# A minibinder against a bacterial flavin-nucleotide-binding protein

Target sequence: MTAHSEPGPGLAGESACPTRRSRIRRHPERDAIERAAPILSEGLVAHVGFVEDGQPFVIPLGYQFNPAEPDRLYLHGSTASRALQHVASGAPVSIAVTLADGLVYSRTAMYHSMNYRSVVLFGRGRRVTDPEMQLKVYRGMVSRYFPGRTAGRDYSEPTAEHLEATLLVEVRIEEWSAKQREGGPLGPTDADRGAGGTCGVVRL

Starting binder sequence: HPLPHATLRLIGGKSIDLPEGKEASQIVGALEVVAVLNEYDKIEARVFRRSYPRDGPDLDMKGPLDDVASLVRQVLRSN

Computed backbone of the complex, before any changes:
Amino acid sequence: MTAHSEPGPGLAGESACPTRRSRIRRHPERDAIERAAPILSEGLVAHVGFVEDGQPFVIPLGYQFNPAEPDRLYLHGSTASRALQHVASGAPVSIAVTLADGLVYSRTAMYHSMNYRSVVLFGRGRRVTDPEMQLKVYRGMVSRYFPGRTAGRDYSEPTAEHLEATLLVEVRIEEWSAKQREGGPLGPTDADRGAGGTCGVVRL
Amino acid sequence: HPLPHATLRLIGGKSIDLPEGKEASQIVGALEVVAVLNEYDKIEARVFRRSYPRDGPDLDMKGPLDDVASLVRQVLRSN
């Protein structure tokens, strides 16, 4: 399928403004990264989706994300984990991270809602085997989940045996999609301050 | 002669008396409840953190007194 539905007469007789807009449109991934990175930095659980022999799986995992390297995310677990072995093979994966921010009460059943910030990303993984890189990722993970803890001072680094028994997978992110909702209820009587029933927002 | 008002019962024996149209508040632990009885005889209430405040309230709810009070108390008990 080709993108042939357009034509605009705009390229030749138009003002100089279109050039900046065209360049912004050429980099949609940068806009998606800017929206996704704060959510990935705050989130704690990644739901990792993959297909094996026609069966879809969704497995919740902790993860490491560094906003200075926003095109990758790290997963880890036992070398016996079928999910991580599958991801490490380079098969396609999808990953969702969601922050549930609030419950939105409406005076109308169908307008009850949730405020949330969510990322869905798509990519492929590979096993990280370099010990120095593994230690860097694990320190980052402890620091992100447990602020203030310092290797050597508060906890011991992994031994070589620990690293051998653990599968660390780098997922290179190929596509980002972020979605969110905030605000109050939008039901037909929710703006009427005198209407019956109850509406509003409770933050989680 | 008495004026229209409501009493928003909180937790721990605390409450807010709400004369119509006047916003009033009460502190409960680390939280502050701010509420008003509007001209339609409904409660509009917000709950804020006093220590380590977030951007915006933990609750912002409108409705009949008993319904809003129940939800406010639920938030207060969870914090």

## The site

The 79-residue binder meets the flavin-nucleotide-binding protein along the target strand running from C199 to R203. Binder D58, D60 and K62 pair with this strand through backbone hydrogen bonds, while M61 and L71 rest against target Y105. In the preceding target loop, R193 is surrounded by binder N38, E39, Y40 and E44. Throughout, residues numbered above 100 belong to the target.

All structures and binding outcomes here are computed predictions, with no measurements behind them.

## The paired strand

Trial 1 makes the swap D58L, where the aspartate's backbone pairs with that of target R203. Its predicted effect is to strengthen binding over the start, and the variant becomes the running best. L58 keeps the same pairing, so the contacts do not explain the gain. Leucine may simply suit a strand better than aspartate does.

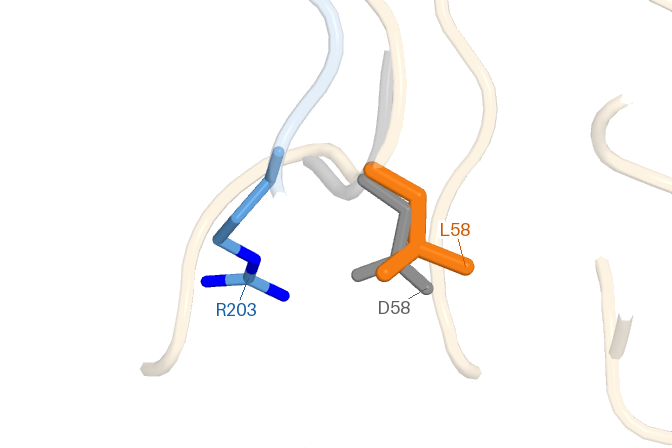
D58L beside target R203, with the old side chain in gray, the new one in orange and the target in blue. Dashes in these pictures mark polar contacts in a single prediction; a bond that most other predictions lack is treated as absent in the text.

Trial 2 tries K62I at the strand's other end, where the lysine's backbone pairs with target C199. The binder with K62I is predicted to be a far weaker hit than the running best. It cannot be placed reliably on the target, so its contacts are unknown. A branched, nonpolar side chain may be a poor fit this near target R107.

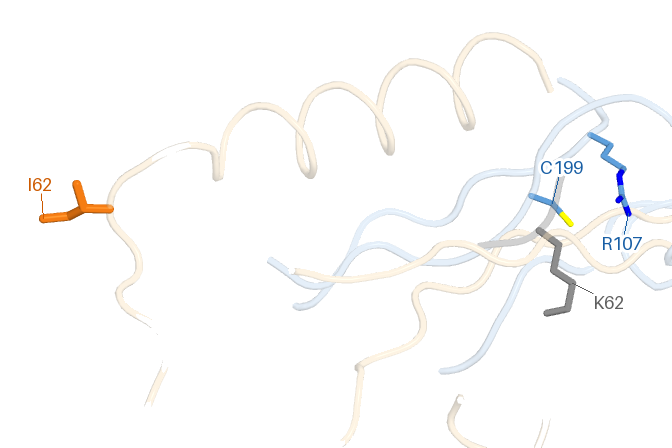
K62I laid onto the earlier design's pose, with target R107 and C199.

## Contacts from target R193 to R203

Trial 3 combines two loop swaps, E39D/G56Q. E39 forms a salt bridge with target R193, and the G56 backbone hydrogen-bonds to R203. The variant's engagement with the target likely fades relative to the running best. D39 has no lasting contact, Q56 only grazes R203, and binder D55 loses its backbone hydrogen bond to R203. Aspartate may be too short for the bridge, though either swap could be responsible.

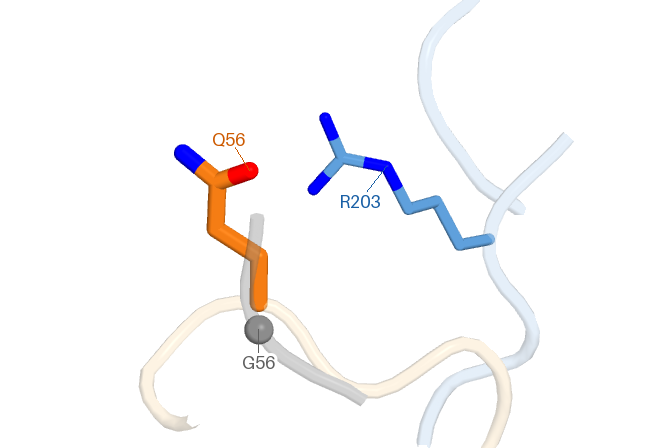
G56Q beside target R203.

Trial 4, E44D, shortens the other glutamate that bridges to target R193. Introduced into the running best, it is a predicted setback for binding. D44 holds no consistent contact with the target. Since the charge is unchanged, the likely cause is lost reach.

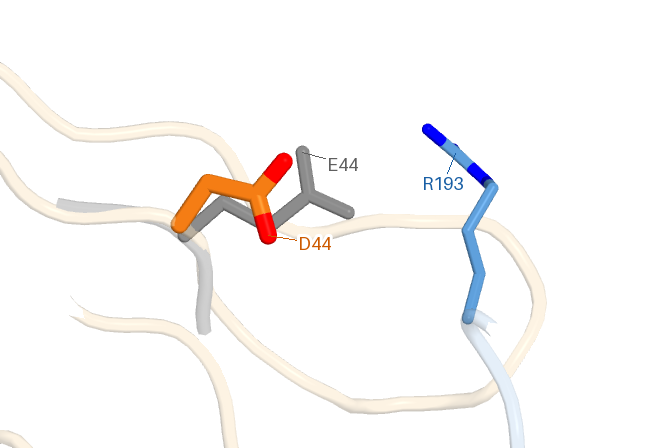
E44D beside target R193.

Trial 5, L58Q, returns to the position whose backbone pairs with target R203. The binder carrying L58Q is computed to underperform the running best by a wide margin. No dependable bound structure emerges. Glutamine is uncharged too, which suggests that leucine's advantage over aspartate comes from its nonpolar character or fit in the strand, beyond removing a charge.

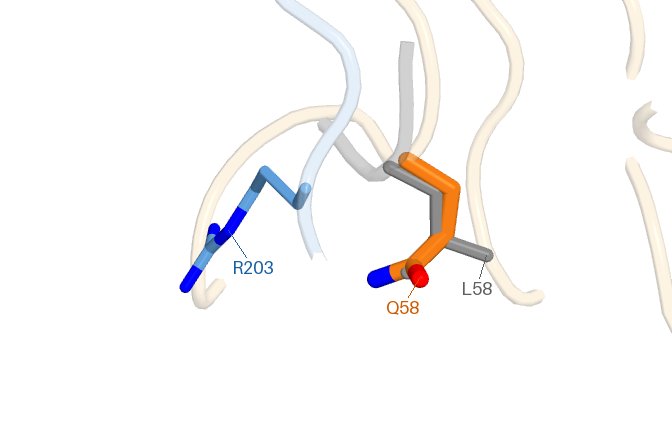
L58Q beside target R203.

Trial 6 puts D67Y in the binder's helix, where the aspartate hydrogen-bonds to target T198. Predicted affinity drops sharply relative to the running best. The variant's position on the target is uncertain, so contacts offer no explanation. A bulky ring may not fit where the small polar group sits.

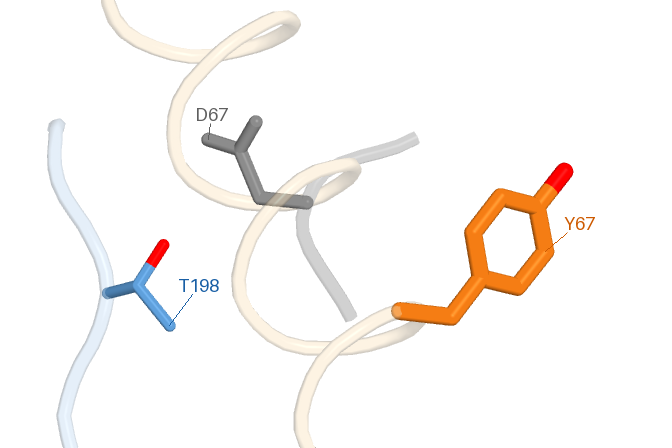
D67Y laid onto the earlier design's pose, with target T198.

## The binder's loops and strand side chains

Trial 7 makes Y52E in a loop, where the tyrosine has no regular contact with the target. The swap is predicted to strengthen binding, and it joins D58L in the running best. E52 makes no steady contact either. Elsewhere, binder K62 gains a hydrogen bond to the target D190 backbone and packs against C199, while nearing the like-charged R107. The benefit may be indirect, or may reflect longer-range attraction to an arginine-rich site.

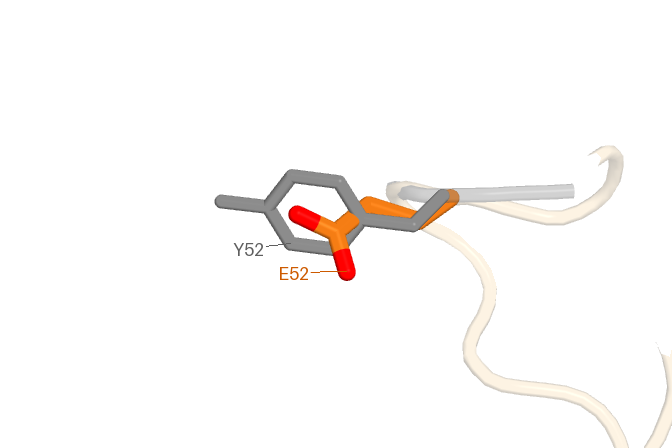
Y52E, with no target residue near enough to draw.

Trial 8 tests G56R/K62N. G56 now only brushes target R203, while K62 contacts D190 and C199 and lies near R107. The binder with both swaps is a stronger predicted hit than the running best, and both carry forward.

R56 lies against R203 and hydrogen-bonds to it through its own backbone. N62 keeps the C199 pairing and hydrogen-bonds to R107, giving up the lysine's other contacts. Binder E52 now forms a salt bridge with R203 and L58 packs against it, although D55 loses its bond there. Relief of repulsion at R107 and fuller enclosure of R203 may outweigh having binder R49 and R56 near R203's positive charge. Neither swap can be credited alone.

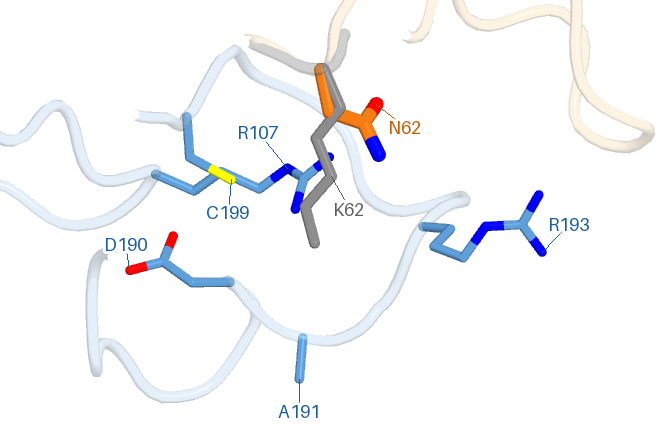
K62N among target R107, D190, A191, R193 and C199.

Trial 9 introduces K42R/M61A. K42 rests on target G194, and M61 spreads across Y105, T198, C199 and G200. This variant's predicted engagement fades greatly against the running best. R42 hydrogen-bonds to the backbones of G194 and A195, but A61 scarcely reaches C199 and G200. Lost methionine packing is the likelier cause, although the swaps are not tested separately.

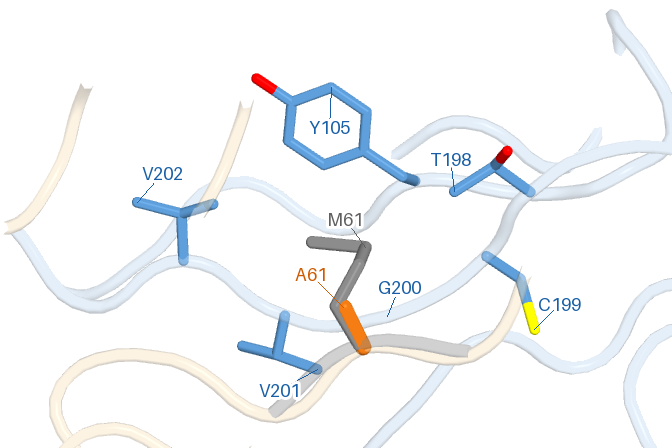
M61A with target Y105 and the stretch from T198 to V202.

Trial 10, G21N, changes a loop glycine that has no persistent target contact. Introduced into the running best, it is an essentially neutral change for modelled binding and is not kept. N21 also stays out of the interface, which probably explains the indifference.

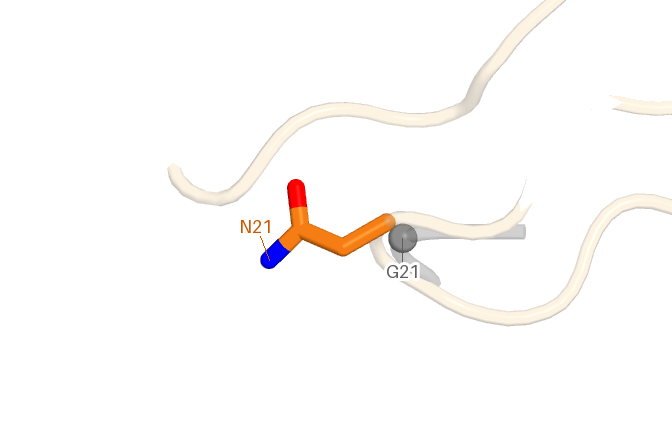
G21N, with no target residue close enough to show.

## The target's R193 loop and adjoining strand

Trial 11 tries Y40R/L59F. Y40 lies against target R193 and G194, and L59 against V202. The binder carrying this pair is predicted to fall far short of the running best. F59 still packs against V202, but R40 only skims G194. Binder N38 and E39 lose their bonds to R193, and K42 its packing on G194. Removing the tyrosine ring may loosen this whole cluster, though a cost from F59 cannot be excluded.

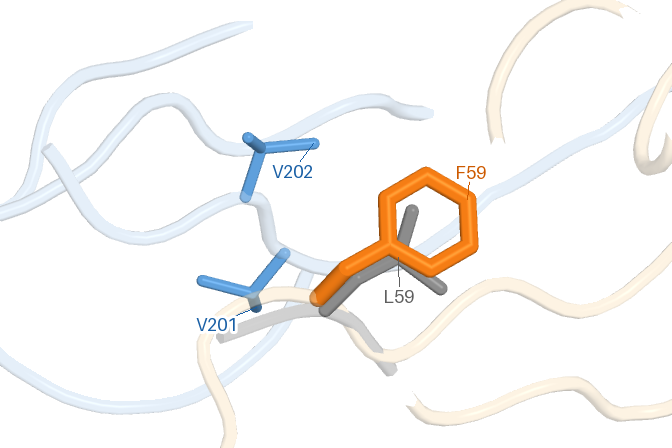
L59F beside target V201 and V202.

Trial 12 makes N38D/Y40N. N38 hydrogen-bonds to the backbone of target R193, next to Y40's packing on R193 and G194. Computed affinity is greatly decreased relative to the running best. D38 and N40 hardly touch the target, and the E39 salt bridge and the D67 bond to T198 disappear. Binder K42 trades its packing for hydrogen bonds to the G194 and A195 backbones. The missing ring may matter again, and aspartate lacks asparagine's side-chain hydrogen-bond donor, so either swap could contribute.

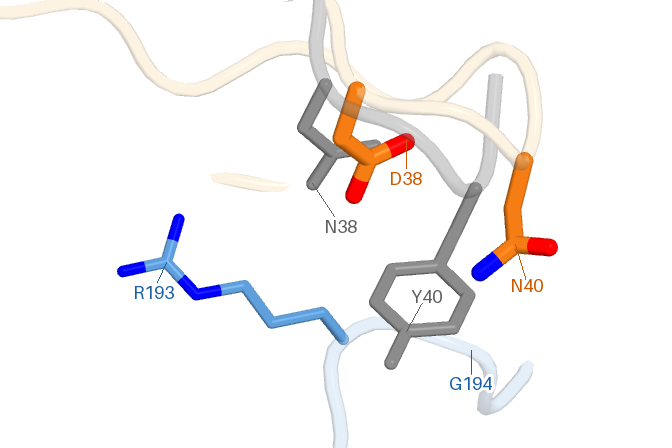
N38D/Y40N beside target R193 and G194.

Trial 13, N38D/M61F, changes that same asparagine along with the methionine covering target Y105 and T198 to G200. The pair's expected effect is to weaken binding greatly compared with the running best. F61 retains the methionine's partners and adds V202, which binder L59 stops touching. D38 barely reaches R193, the E39 bridge breaks, and K42 exchanges its G194 packing for a bond to the A195 backbone. Losses shared with trial 12 point toward N38D, without clearing phenylalanine.

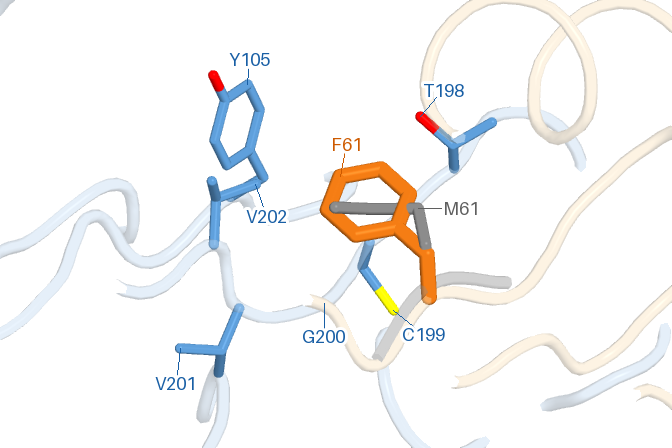
M61F with target Y105 and the stretch from T198 to V202.

Trial 14, E44R, reverses the charge of a glutamate bridging to target R193. The binder with E44R is a weaker predicted hit than the running best. R44 finds no stable partner. Binder N62 loses its bond to R107, M61 leaves T198, and K42 shifts from packing to hydrogen bonding at G194. Together with E44D, this suggests that position 44 needs both negative charge and length.

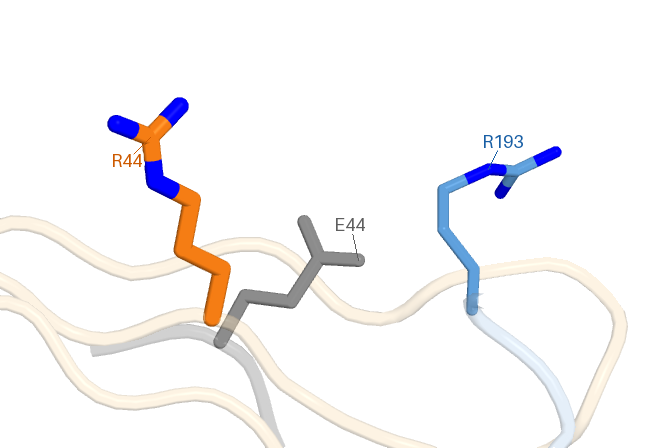
E44R beside target R193.

Trial 15 tests N62H/P64Y. N62 bonds to target R107 and pairs with C199, while P64 lightly touches G197 and T198. The variant's predicted engagement remains about level with the running best, and the swaps are not kept. H62 retains the pairing but loses R107. Y64 packs against G196 and G197 and hydrogen-bonds with G197 and T198. Binder M61 trades T198 for V201 and V202, and K42 again switches to a hydrogen bond at G194. Gains and losses may cancel.

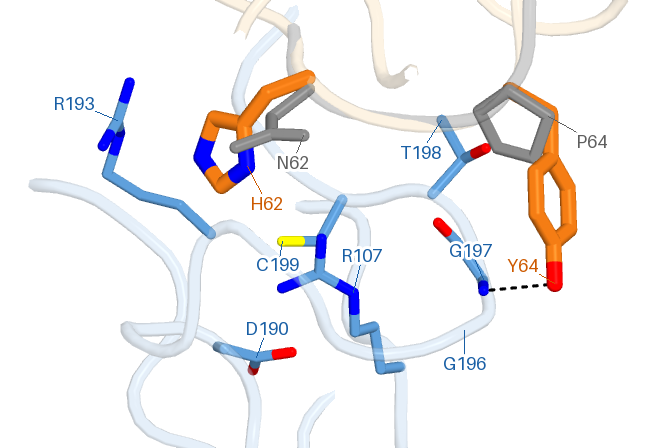
N62H/P64Y with target R107, D190, R193 and G196 to C199.

## The whole interface

The best design overall is the trial 8 variant, Y52E/G56R/D58L/K62N. It is predicted to bind far better than the start, and its interface is modelled with confidence.

Final binder sequence: HPLPHATLRLIGGKSIDLPEGKEASQIVGALEVVAVLNEYDKIEARVFRRSEPRDRPLLDMNGPLDDVASLVRQVLRSN

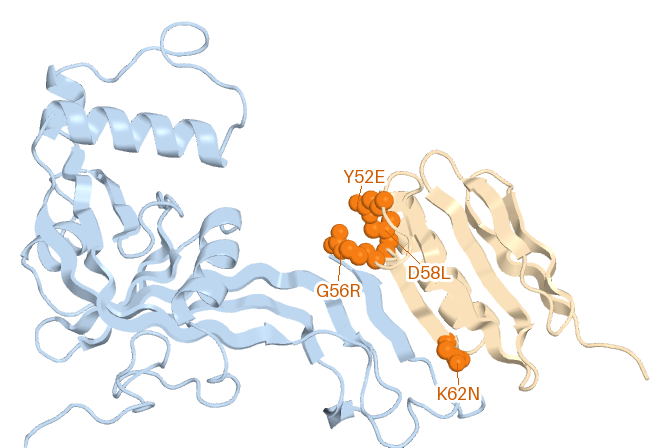
The final complex, with the target in pale blue, the binder in pale orange and the side chains of Y52E/G56R/D58L/K62N as orange spheres.

The predictions favor a binder strand whose positions 58, 60 and 62 pair with target R203, V201 and C199. They prefer nonpolar leucine at 58 to aspartate or glutamine, and a polar residue at 62 to isoleucine. Near target R203, they favor glutamate at 52, with arginine at 56 supported only in combination with N62. Binder L59, M61 and L71 supply nonpolar packing, and the small, polar D67 suits target T198 far better than tyrosine does.

Around target R193, the predictions favor full-length glutamates at binder 39 and 44, an amide at 38 and an aromatic ring at 40. The evidence is cleanest at 44, the only one of these changed alone. They argue against shortening these acids, putting positive charge at 44, or using combinations that remove N38, Y40 or M61.